# Fitting an antibody to a Pyrobaculum iron-sulfur protein

A tryptophan on a loop offers its broad ring to an approaching antibody. It belongs to our target, a putative iron-sulfur protein from Pyrobaculum, and our binder is an antibody Fv. Every structure here is predicted, and every outcome comes from comparing modelled interfaces, with nothing measured.

Target: MYRVEVLWHRCRGCPHCEEATPLFKVVETSQGPKAVVRGAKAAVVGSEELYEVLKAQNRCPSGGIVIKPLRPWIIEP

Starting design: VH: QVQLQESGPGLVAPSQSLSITCTVSGFSLTSYDVNWVRQPPGKGLEWLGMIDADGFTLYNSALKSRLSISKDNSKSQVFLKMNSLHTDDTARYYCARDYENGMDYWGQGTTVTVSS VL: DIVLTQSPASLSASVGETVTITCRASGNAYDNLAWYQQKQGKSPQLLVYYADQLADGVPSRFSGSGSGTQYSLKINSLQPDDFGSYYCQHSGLIYTFGGGTKLEIK

Binder residues are marked HC or LC for heavy or light chain, and unmarked residues are the target's. Numbering is sequential along each chain.

At the start, HC F56, HC L58 and LC L93 gather around the tryptophan, W8. HC D52 forms a salt bridge with K41, and HC E100 with R3. Each step is compared with the working design, the best so far.

## Step 1

Q: What does LC Y30->D do in CDR-L1?

A: It ranks worse and is dropped. The tyrosine lies against R38. Aspartate could in principle pair with that arginine, but the variant has no reliable pose to show whether it does.

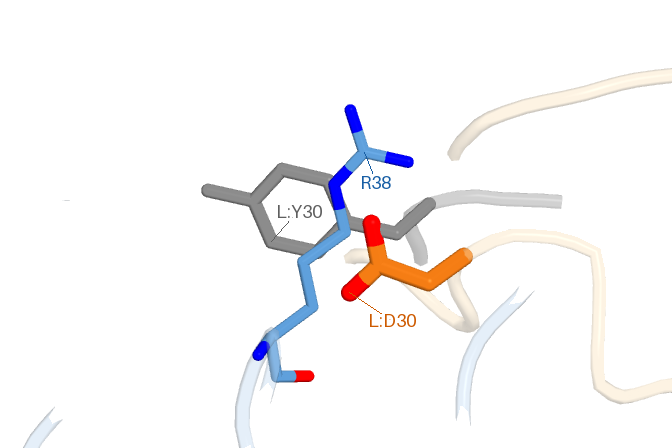
LC Y30->D beside R38, with the old side chain gray, the new one orange and target residues blue. Throughout, dashed lines are the polar contacts of just the one model drawn; the text follows the consensus of the predictions, so the two can differ.

## Step 2

Q: How does LC L93->Y fare in CDR-L3?

A: It comes out ahead in the prediction and is kept. Like leucine, tyrosine touches W8 and makes a backbone hydrogen bond with G39. With a shift in pose, it also reaches V27, T29, V36 and A40, suggesting that the larger ring covers this mostly nonpolar patch more fully.

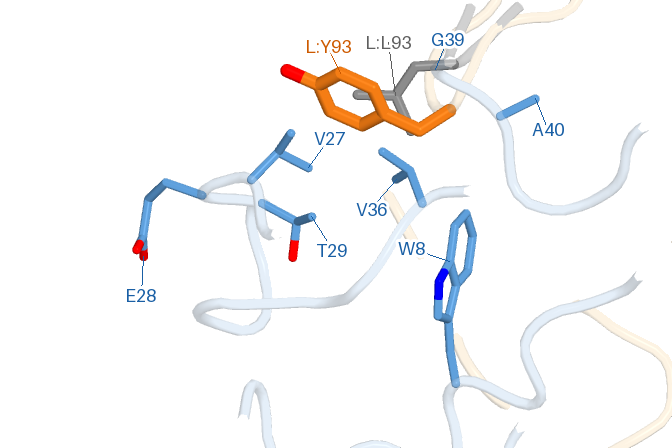
LC L93->Y with W8, V27, T29, V36, G39 and A40.

## Step 3

Q: What follows from HC D33->G in CDR-H1?

A: A large predicted loss, so aspartate stays. It only grazes K41, yet the glycine variant cannot be placed with confidence. Losing negative charge near the lysine may matter, as may a looser backbone.

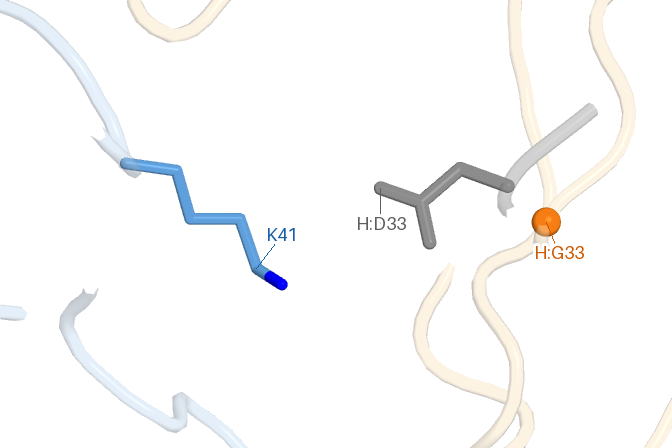
HC D33->G beside K41.

## Step 4

Q: And LC G92->L, in CDR-L3?

A: This ranks far worse and is discarded. The glycine brushes G39 and A40, and leucine yields no dependable pose. Possibly the loops approach too closely to admit a bulky side chain.

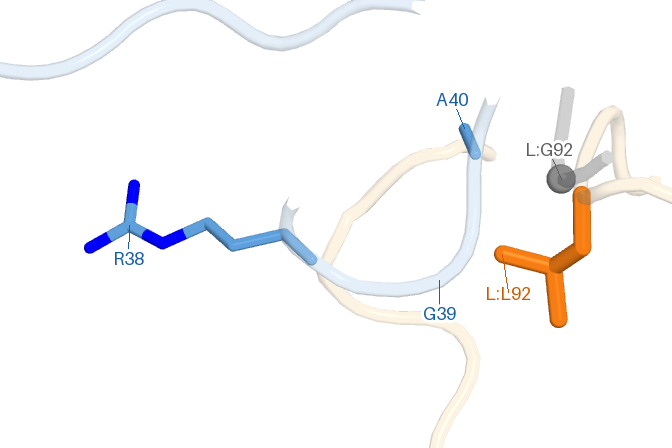
LC G92->L near R38, G39 and A40.

## Step 5

Q: What if we combine HC D33->N, HC D54->N, HC T57->I and LC Q53->Y?

A: The set comes out behind in the prediction and is dropped. Beforehand, HC D33 sits near K41, HC D54 hydrogen-bonds to H9, and LC Q53 has no steady partner. HC T57 bonds to Q31 through both backbone and side chain, and isoleucine lacks its hydroxyl. The new pose is uncertain, and no single substitution can be blamed.

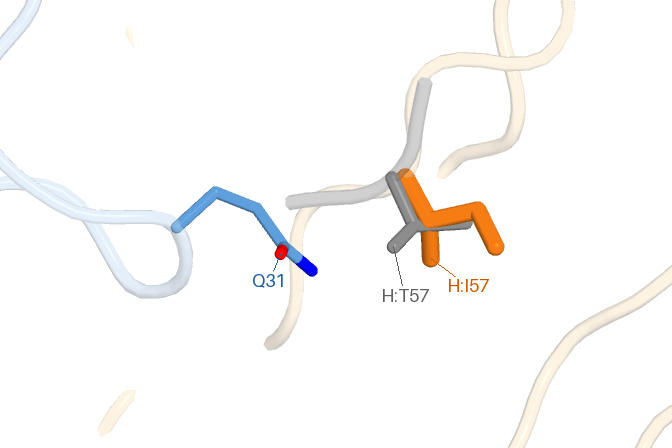
HC T57->I beside Q31.

## Step 6

Q: Where do HC L58->Y, HC Y99->S, LC Y30->E and LC Y93->H take us?

A: Far behind in the prediction, so none is kept. The old residues include HC L58 and LC Y93 against W8, LC Y30 against R38, and HC Y99 just reaching R71. Disturbing so much packing may be the cost, though no trustworthy pose emerges to confirm it.

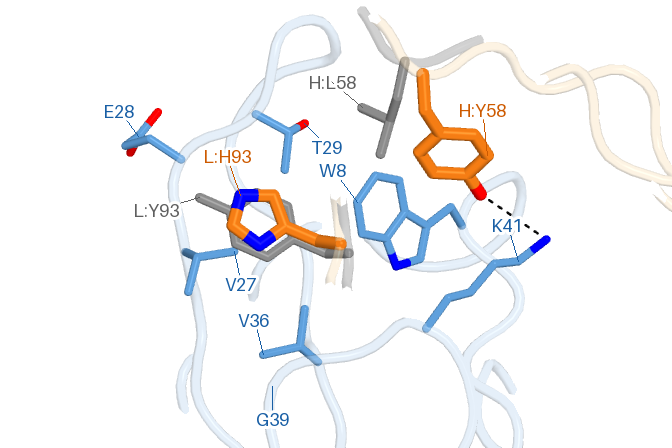
LC Y93->H and HC L58->Y with W8, V27, T29, V36 and K41.

## Step 7

Q: What does HC D54->N do alone in CDR-H2?

A: It ranks about the same, and the working design stands. Asparagine packs against H9 and hydrogen-bonds to it just as aspartate does, so the charge seems dispensable. The loss in step 5 probably involves the other substitutions.

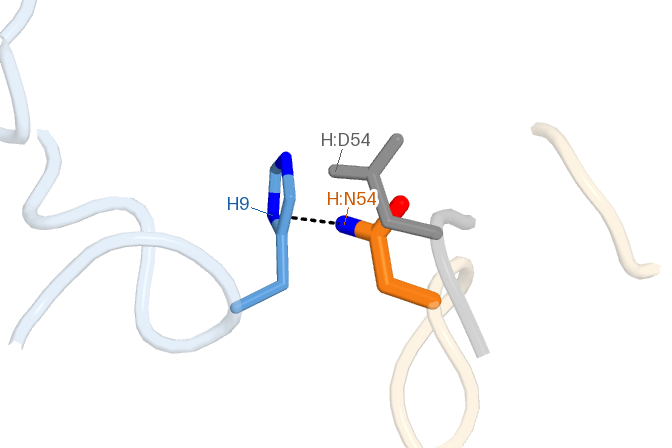
HC D54->N beside H9.

## Step 8

Q: What happens when LC N32->Q lengthens a CDR-L1 side chain?

A: We get a predicted gain, and glutamine joins the working design. Asparagine only skims R38, A40 and A42, whereas glutamine hydrogen-bonds to the backbone of R38. The extra methylene apparently brings the amide within reach.

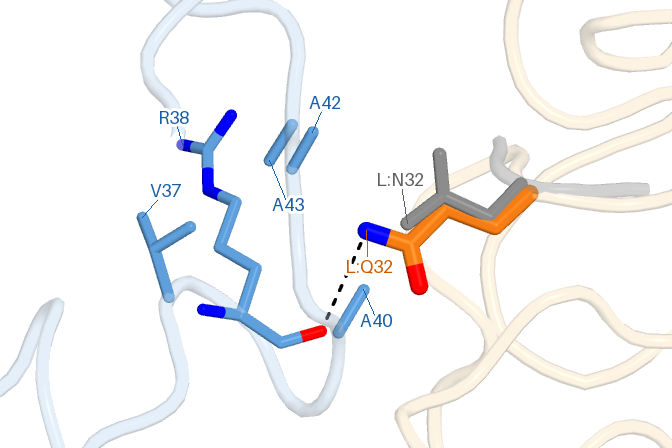
LC N32->Q with R38, A40 and A42.

## Step 9

Q: How about HC D33->P, HC D54->Q, HC F56->Y and HC Y59->F?

A: Together they rank far worse and are set aside. In the working design, HC D33 lies near K41, HC D54 bonds to H9, HC F56 rests on W8, Q31 and K34, and HC Y59 meets S30. The variant's placement is unresolved. Replacing HC D33 is a suspect, given step 3, but is not isolated here.

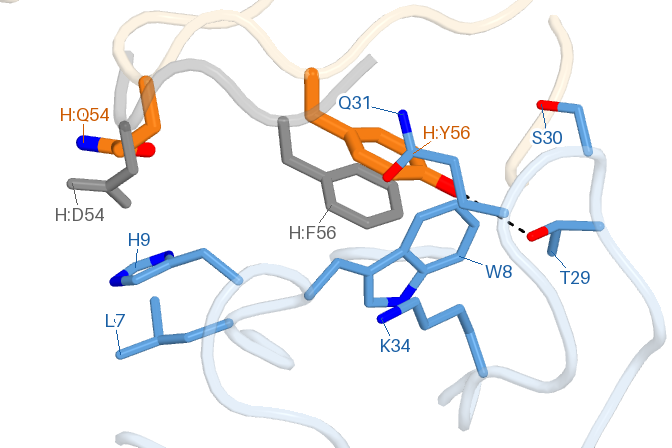
HC F56->Y and HC D54->Q with W8, H9, Q31 and K34.

## Step 10

Q: What comes of HC M50->D, HC D54->R, HC E100->D and LC Q53->Y?

A: The prediction is about level, and none is adopted. HC D100 preserves the R3 salt bridge, HC R54 touches H9 without the hydrogen bond, and neither HC D50 nor LC Y53 finds a steady partner. As the pose shifts, HC contacts with S30 and K34 give way to LC contacts with I75 and the V44 backbone, perhaps an even trade.

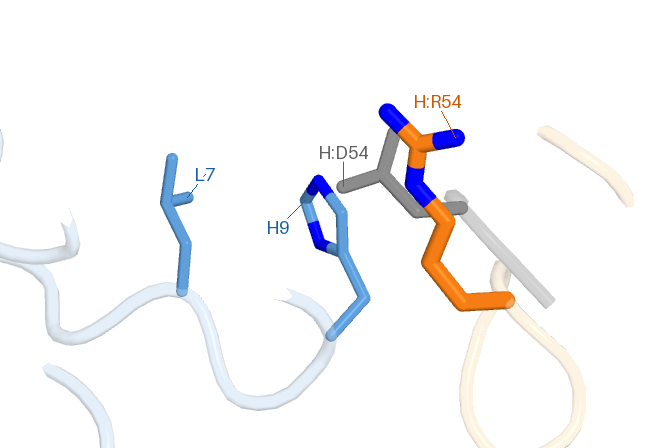
HC D54->R near L7 and H9.

## Step 11

Q: What does exchanging aromatic rings, LC Y50->W, do in CDR-L2?

A: It brings a large predicted loss, so tyrosine remains. Tryptophan still lies against V44 but loses the hydrogen bond to R3, and HC K64 parts from S30. Both the missing hydroxyl and the added bulk may contribute.

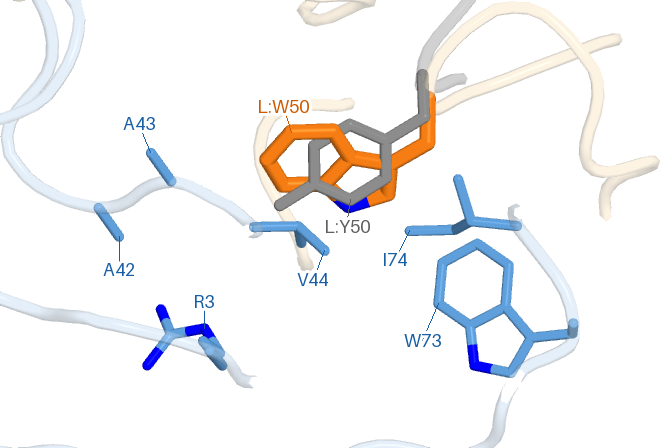
LC Y50->W with R3, A43 and V44.

## Step 12

Q: How do HC D52->I, HC D54->E, HC T57->V and LC Y30->H fare?

A: They come out far behind in the prediction and are dropped. The original residues engage K41, H9, Q31 and R38, respectively. No convincing pose is found, but isoleucine cannot form the K41 salt bridge and valine has no hydroxyl for Q31, both plausible costs.

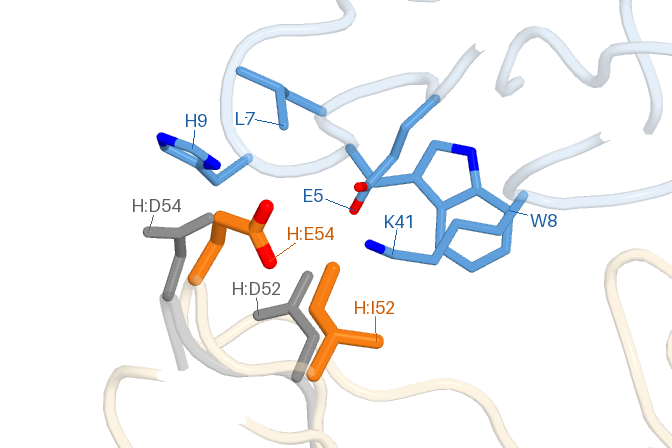
HC D54->E and HC D52->I, laid onto the earlier design's pose, with W8, H9 and K41.

## Step 13

Q: And HC D54->N, HC F56->P, HC L58->I and LC Y30->D?

A: This combination ranks better and becomes the working design. LC D30 keeps the packing against R38 and adds a salt bridge. HC N54 touches H9 without a hydrogen bond, HC P56 lies against W8, H9 and Q31, and HC I58 holds W8 but leaves T29. Elsewhere, LC Q32 gains a bond to the A42 backbone and LC Y50 meets A43, while HC contacts with S30 disappear.

Recall that LC Y30->D alone ranks worse in step 1. Its effect may depend on the surrounding substitutions, or the others may supply the gain.

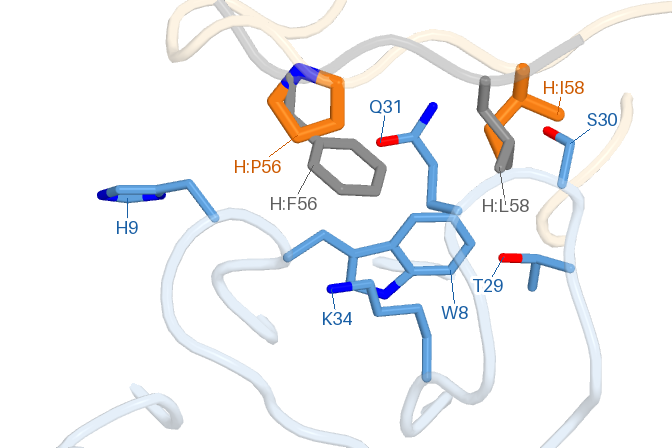
HC F56->P and HC L58->I with W8, H9, T29 and Q31.

## Step 14

Q: What results from HC D33->Y, LC Q32->L and LC Y50->L?

A: The predicted loss is large, and we keep none. By now HC D33 forms a salt bridge with K41, LC Q32 bonds to the backbone of R38 and A42, and LC Y50 covers A43 and V44. The variant has no credible pose, perhaps because its side chains supply neither that charge nor that amide.

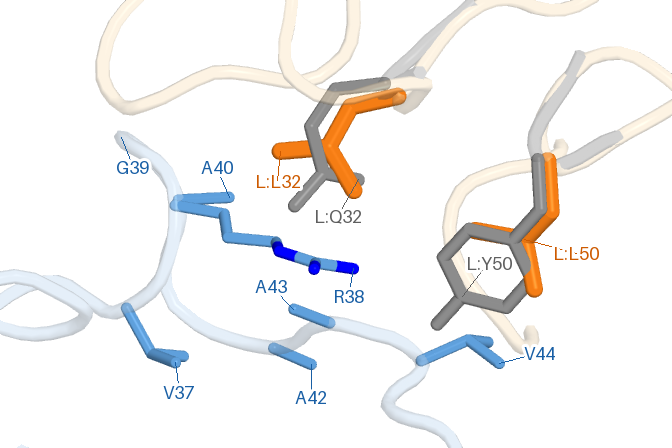
LC Q32->L and LC Y50->L, laid onto the earlier design's pose, with R38, A42, A43 and V44.

## Step 15

Q: What about HC M50->F, HC I58->H, LC Q32->N and LC Y50->F?

A: The variant ranks far worse and is discarded. It adds bulk near K41, puts a more polar residue against W8, shortens the amide that reaches the target backbone, and removes a hydroxyl beside V44. Without a reliable pose these effects stay tangled, although step 8 argues against the shorter amide.

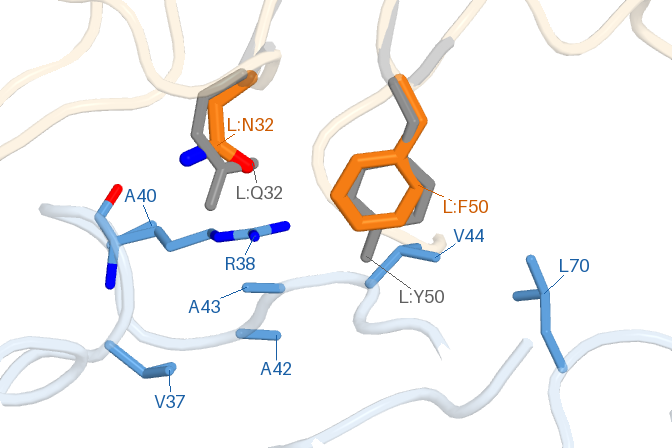
LC Q32->N and LC Y50->F, laid onto the earlier design's pose, with R38, A42, A43 and V44.

## Step 16

Q: Where do LC Y50->R, LC S91->R and LC G92->V leave us?

A: With a large predicted loss and the same working design. The ring on A43 and V44 goes, and the small residues skirting G39 and A40 grow larger. Crowding would fit step 4, and arginines may suit this basic site poorly, but the pose is too uncertain to tell.

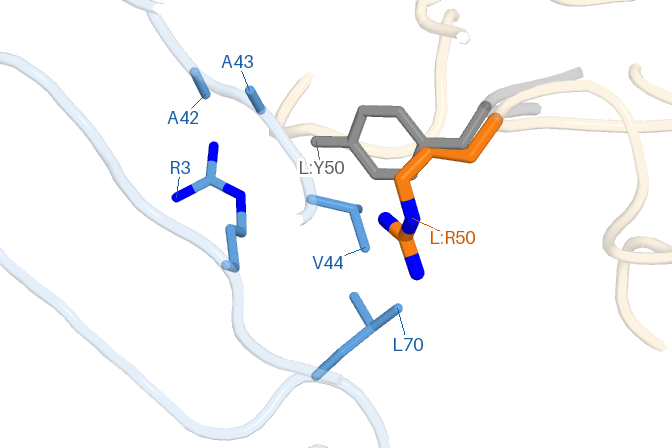
LC Y50->R, laid onto the earlier design's pose, with R3, A43 and V44.

## Step 17

Q: What do HC D52->E, HC N54->T and LC Q53->Y do together?

A: They come out ahead in the prediction and are carried forward. HC E52 keeps the K41 salt bridge, adds a hydrogen bond to Q31, and no longer sits close to the like-charged E5. HC T54 stays against H9, while HC P56 loses touch with W8 and H9. LC Y53 settles on V44 and L70, where glutamine has no steady contact.

Less repulsion and added packing may both help. Yet LC Y53 finds no partner in step 10, so its contribution seems to depend on context.

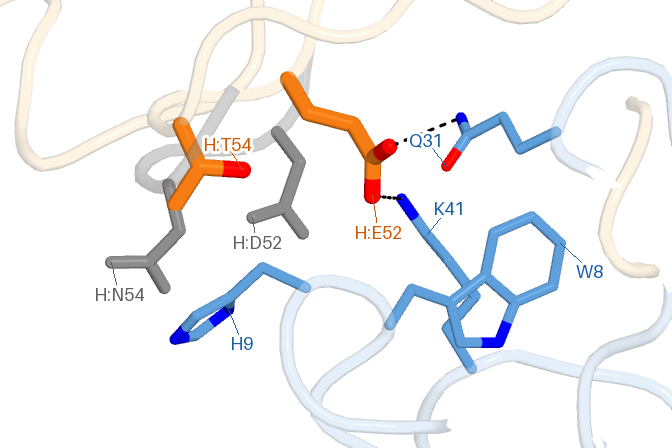
HC D52->E and HC N54->T with W8, H9, Q31 and K41.

## Step 18

Q: How do HC E52->D, HC A53->P, HC T57->E and LC Q32->N compare?

A: They rank far worse and are dropped. In a shifted pose, HC D52 keeps K41 but loses Q31, and LC N32 retains only its bond to the R38 backbone. HC E57 bonds to S30 and Q31, and HC P53 has no steady contact. HC I58 also leaves K41, and LC Y50 leaves A43. The shortened side chains may cost more than the new bonds return.

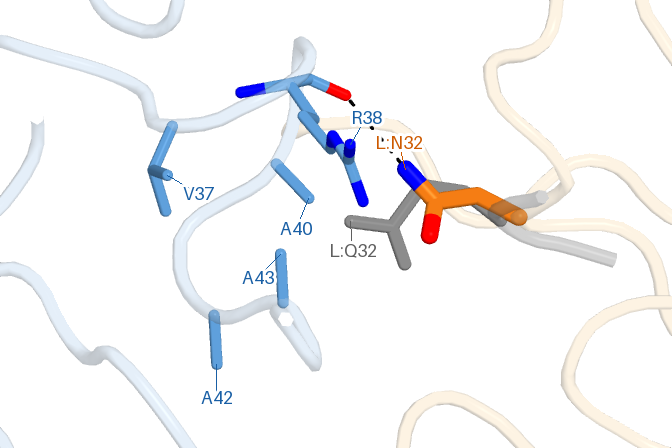
LC Q32->N with R38, A40 and A42.

## What the predictions favor

The design from step 17 is the best overall, ranking far better than the start with a confidently predicted interface. It carries HC D52->E, HC D54->T, HC F56->P, HC L58->I, LC Y30->D, LC N32->Q, LC Q53->Y and LC L93->Y.

Final design: VH: QVQLQESGPGLVAPSQSLSITCTVSGFSLTSYDVNWVRQPPGKGLEWLGMIEATGPTIYNSALKSRLSISKDNSKSQVFLKMNSLHTDDTARYYCARDYENGMDYWGQGTTVTVSS VL: DIVLTQSPASLSASVGETVTITCRASGNADDQLAWYQQKQGKSPQLLVYYADYLADGVPSRFSGSGSGTQYSLKINSLQPDDFGSYYCQHSGYIYTFGGGTKLEIK

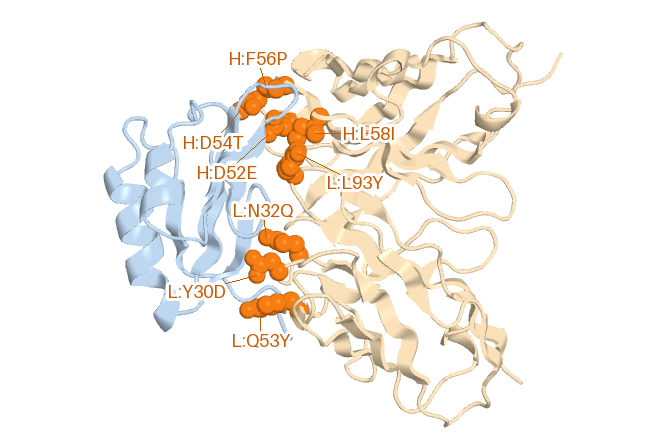
The final complex, with the target pale blue, the binder pale orange and side chains that differ from the start as orange spheres.

The predictions favor acidic side chains facing the target's basic ones: HC D33 and HC E52 at K41, HC E100 at R3 and, in the final context, LC D30 at R38. They also favor tyrosines on the nonpolar patches, with LC Y93 across W8, V27 and V36, LC Y50 on A43 and V44, and LC Y53 on V44 and L70. HC I58 adds nonpolar packing at W8, while LC Q32 supplies an amide long enough to reach the backbone of R38 and A42. Among the retained substitutions, only LC Y93 and LC Q32 show predicted gains on their own.

HC position 54, beside H9, accepts several polar side chains. Elsewhere the predictions are less forgiving, and favor a binder that avoids removing the acid at HC 33, adding bulk at LC G92, replacing the tyrosine at LC 50 or shortening the glutamine at LC 32.